User: A phenylalanine, flanked by an arginine and a tryptophan, marks the helical site on this periplasmic heavy metal sensor from a Gemmatimonadales bacterium. How do changes to a 64-residue minibinder fare there?

Target: MSTGMMAGTTSGAAQHGVRPGAQRAQMIQTIERRFWARVVEDLGLNNDQATRLRATVREYSQRRRELERREGELKQALARQLRPGIAADQDSVAKLTNAFLDLRVEYAQSFRDEHREVGSYLSPVQQAQLLVVRERLMQRIRAIQQERDVQEQ

Starting binder: MTEEEFDEMIKKIIEELIKKNGFKKLEAKLKVAKLVVETMAAGMGIPAKLSKKDAKKIYDEVMN

Advisor: Every structure and effect here is computed by comparing modelled complexes, and none is measured. Initially, the binder's second helix lies against target M27, I28, I31 and F35, the following loop reaches L137 and M138, and the third helix meets I141 and I144.

User: What does E3→M + M40→F + P47→N do?

Advisor: It is predicted to bind more tightly and becomes the parent sequence. Binder F40 adds target I31 to its F35 contact, N47 hydrogen-bonds to target S61 and R65 as proline's ring cannot, and M3 grazes target R34. Any of them could be responsible.

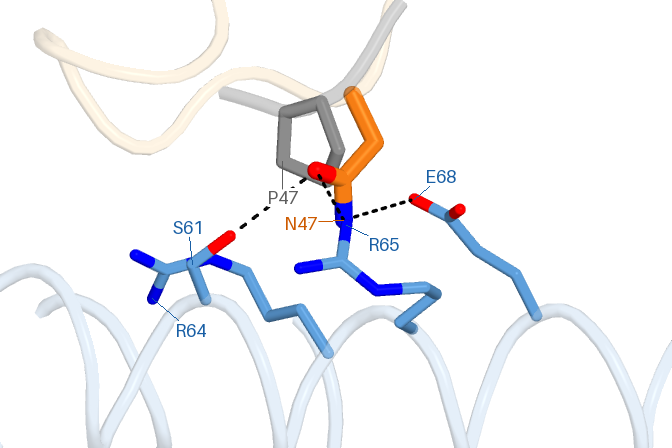
P47→N near target S61, R64, R65 and E68, with the old side chain gray, the new orange and target residues blue. Throughout, dashed lines are the polar contacts of just the one model drawn; a bond that most other predictions lack is treated as absent in the text.

User: And G45→D + N47→Y, in the loop?

Advisor: Predicted binding is far worse, with no reliable placement. In the parent, binder G45 hydrogen-bonds through its backbone to target R64. The loop may need glycine's flexibility, or tyrosine may fit poorly.

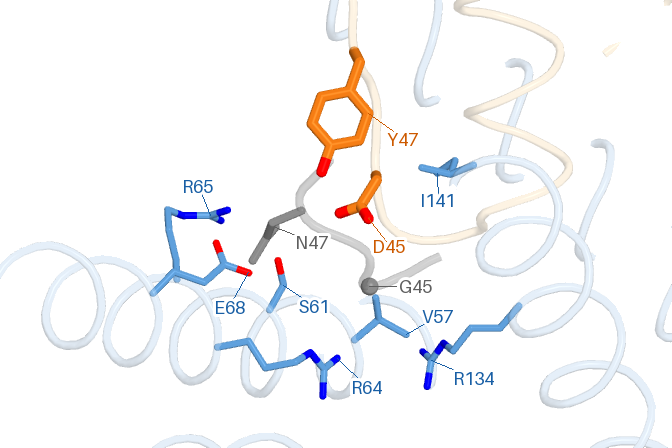
G45→D + N47→Y overlaid on the parent pose near target S61, R64, R65 and E68.

User: What about D54→E, in the third helix?

Advisor: This candidate is predicted to bind better and is carried forward. Binder E54 keeps the target I144 contact and R148 salt bridge, and its longer chain also lies along R148. Binder K57 gains a salt bridge to target E147, so the extra reach may help seat this helix.

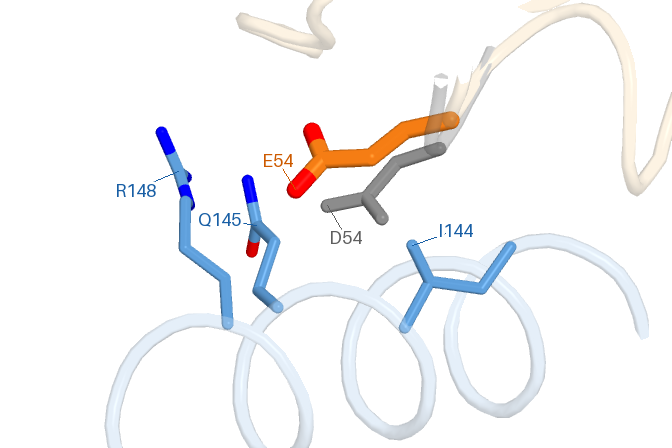
D54→E beside target I144, Q145 and R148.

User: G43→A, in the second helix?

Advisor: It is predicted to bind much more weakly. Alanine presses against target F35 and W36, which glycine only brushes, while distant contacts with target R34 and R38 disappear. The methyl may nudge this pose out of line.

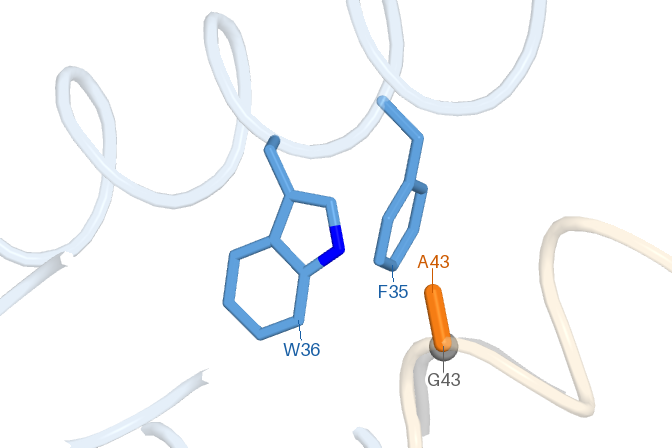
G43→A beside target F35 and W36.

User: How does F6→E + M44→G + K57→R fare?

Advisor: Far worse binding is predicted, and the pose becomes uncertain. Glycine removes the side chain nestled among target F35, L130, V133, R134 and L137, a plausible cause. However, the ring touching target I31 and R34 also goes, and the E147 salt-bridge partner changes.

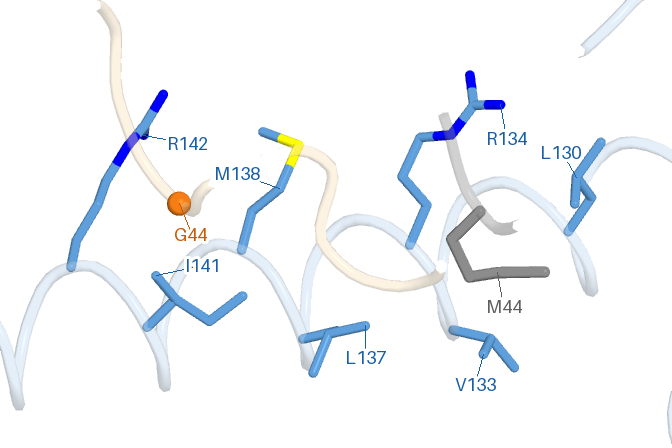
M44→G overlaid on the parent pose near target L130, V133, R134 and L137.

User: F6→Y + L35→I + A42→M?

Advisor: The candidate is predicted to bind far more weakly. Binder Y6 loses target I31, and binder I35 loses target I28. Binder M42 reaches target S61 and R65, but the loop gives up its R64 hydrogen bond. Thinner hydrophobic packing and a displaced loop could both contribute.

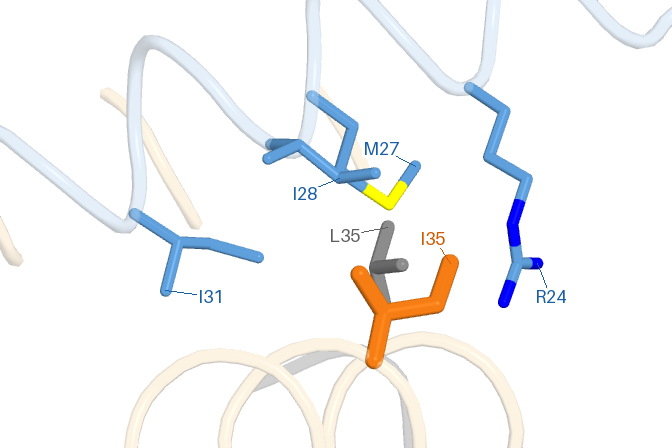
L35→I beside target R24, M27, I28 and I31.

User: What happens with M9→F + L35→F + I58→F?

Advisor: It is predicted to bind much worse. Binder F9 adds target M27 and F58 adds target L137, but the ring at binder position 35 leaves target M27, I28 and I31, merely skimming R24. That patch may suit leucine's shape, though the change is not isolated.

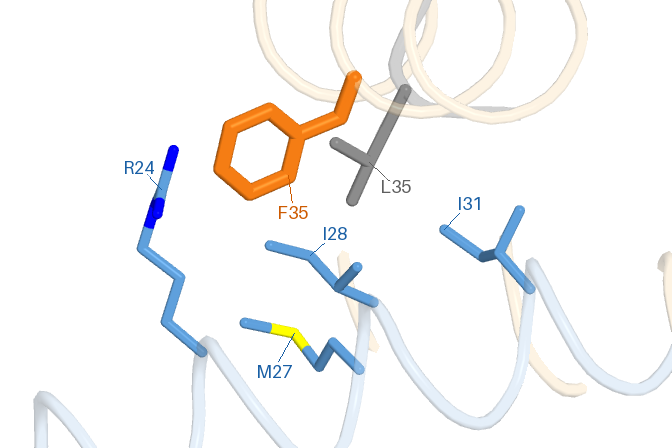
L35→F beside target R24, M27, I28 and I31.

User: And A42→P?

Advisor: Predicted binding is much weaker, and no dependable pose emerges. Alanine only grazes target V57 and S61, so proline probably acts by distorting the binder's second helix, since it lacks a backbone NH.

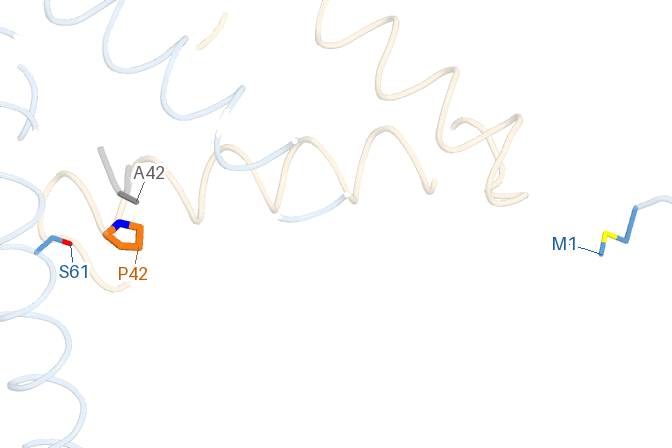
A42→P near target S61.

User: V36→Q, in the same helix?

Advisor: It is predicted to bind far worse. Glutamine still touches target I31, but binder F40 moves from I31 toward L137, and binder T39 loses target E32. A longer, polar side chain seems to unsettle this hydrophobic cluster.

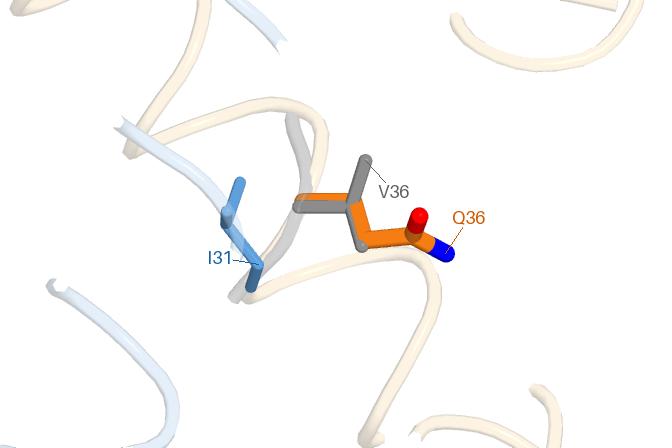
V36→Q beside target I31.

User: What about M9→I + V62→F?

Advisor: Predicted binding is about the same, so the parent stays. Binder I9 keeps target T30, while position 62 trades a backbone hydrogen bond to target R38 for contact with R136, L137 and R140. Gains and losses may cancel.

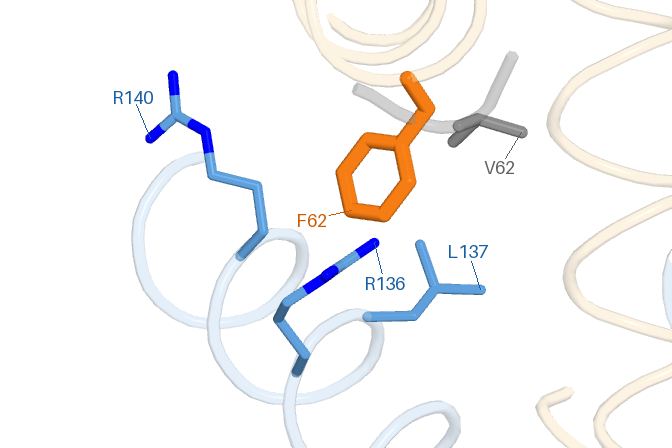
V62→F beside target R136, L137 and R140.

User: F6→L + I58→V?

Advisor: This candidate is predicted to bind far more tightly and becomes the parent sequence. The pose shifts: binder position 6 moves from target I31 and R34 to L137 and R140, and M3 moves to target R136 and R140. Binder V58 keeps target I144 but leaves R140. Smaller hydrophobic side chains may let the first helix settle differently, though neither is tested alone.

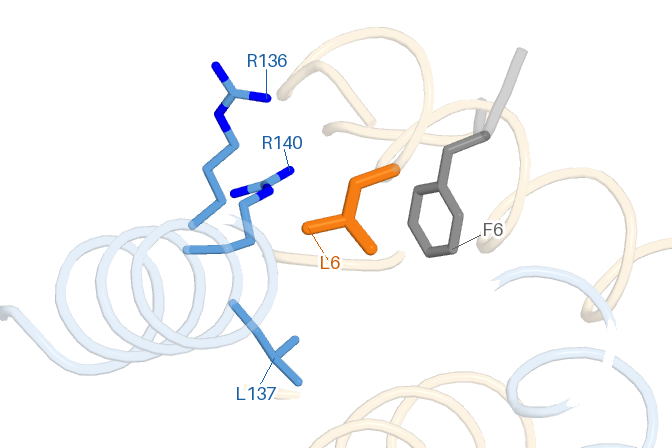
F6→L near target R136, L137 and R140, with the old binder overlaid on the new pose.

User: What does G43→A do in this parent?

Advisor: It is predicted to bind about equally well and is not kept. Alanine again meets target F35 and W36, but now binder M44 gains W36 too. The shifted pose may accommodate the methyl, suggesting that its earlier cost depends on context.

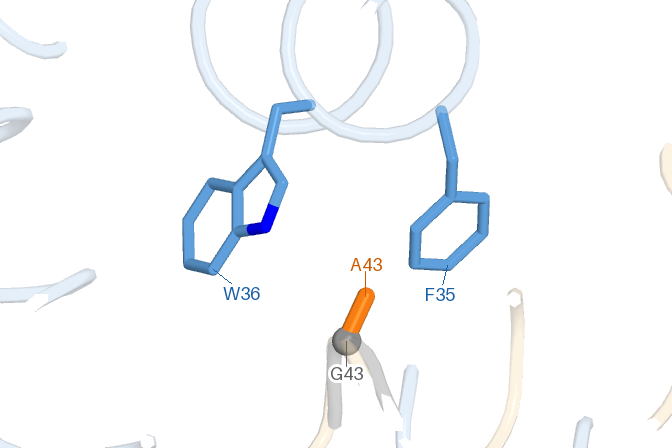
G43→A against target F35 and W36.

User: M3→Q + N47→H?

Advisor: The prediction hardly moves, and the parent stays. Binder Q3 gives up target R140 but hydrogen-bonds to Q139 and the R136 backbone. Binder H47 keeps the parent's hydrogen bond to target E68 and adds one to S61. Burying polar groups costs hydration, which may offset the new bonds.

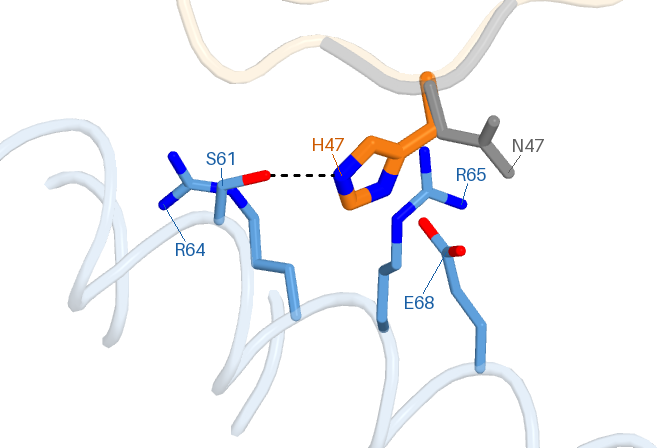
N47→H beside target S61, R64, R65 and E68.

User: And A48→M, in the loop?

Advisor: Predicted binding is essentially unchanged, so it is not adopted. Both side chains touch target I141, and the added length finds no new partner. Binder N47 swaps its hydrogen bond from target E68 to the S61 backbone.

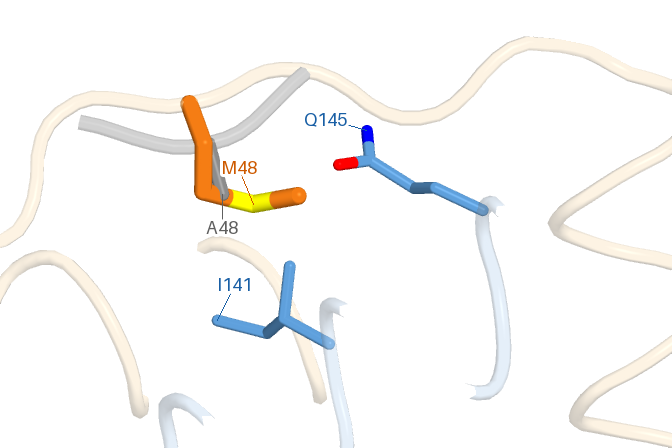
A48→M beside target I141 and Q145.

User: L50→A, further along?

Advisor: It is predicted to bind much more weakly, with no trustworthy pose. Leucine rests against target I144, and alanine is probably too short to replace it. Leucine may also brace the binder's loop.

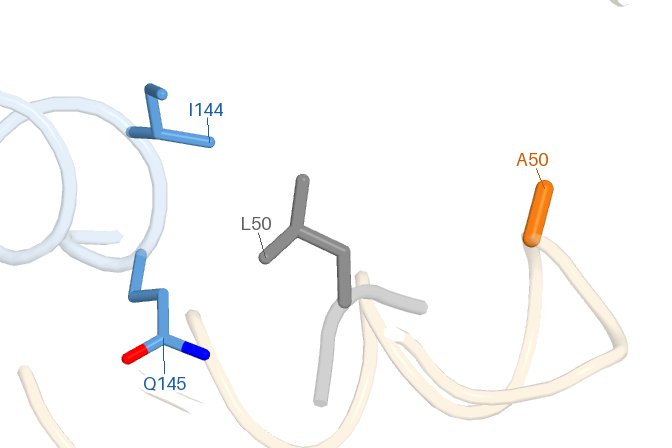
L50→A overlaid on the parent pose near target I144 and Q145.

User: How about T2→L + V58→I?

Advisor: Binding is predicted to be similar, and the parent stays. Binder T2 only brushes target R136, whereas L2 meets target F35, R38 and V133 and forms a backbone hydrogen bond to D42. Position 58 touches target I144 either way. Lost contacts, including binder M3 with target R140, may cancel the gain.

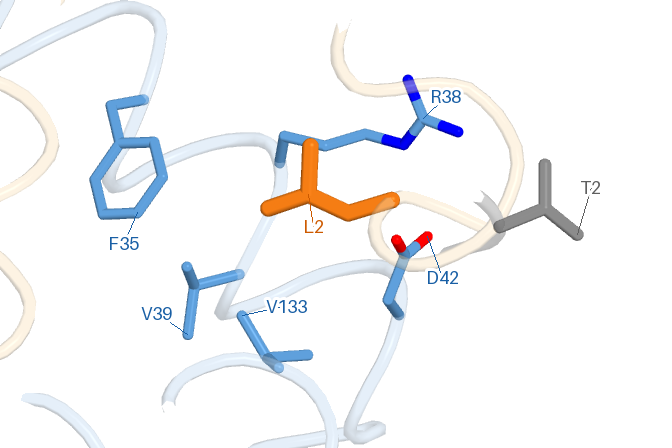
T2→L near target F35, R38, D42 and V133, with the old binder overlaid on the new pose.

User: Which design is best overall?

Advisor: The one carrying E3→M + F6→L + M40→F + P47→N + D54→E + I58→V. It has a confidently modelled interface and is predicted to bind far better than the start.

Final binder: MTMEELDEMIKKIIEELIKKNGFKKLEAKLKVAKLVVETFAAGMGINAKLSKKEAKKVYDEVMN

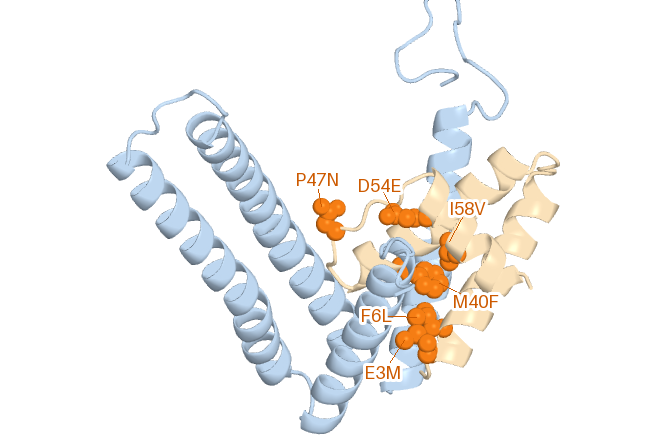
The final complex, with the target pale blue, the binder pale orange and the changed side chains as orange spheres.

User: What does this target want from a binder?

Advisor: The predictions favor well-fitted hydrophobic side chains at the center: binder L35, V36 and F40 around target I31, binder M44 between target F35 and L137, and binder L50 against target I144. The best pose also places binder L6 against target L137 and R140.

Around the edge, acidic binder residues pair with target arginines: E5 with R38, E16 with R34, and D7 and E61 with R140. Glutamate is preferred to aspartate at binder position 54. In the loop, binder G45 hydrogen-bonds to target R64, and either asparagine or histidine at 47 can bond to target E68.

The predictions argue against proline at binder position 42, glutamine at 36 and alanine at 50. Less certainly, since they come with other changes, they disfavor replacing binder L35, M44 or G45. Glycine is the safer choice at binder position 43, and extra contacts alone do not ensure tighter predicted binding.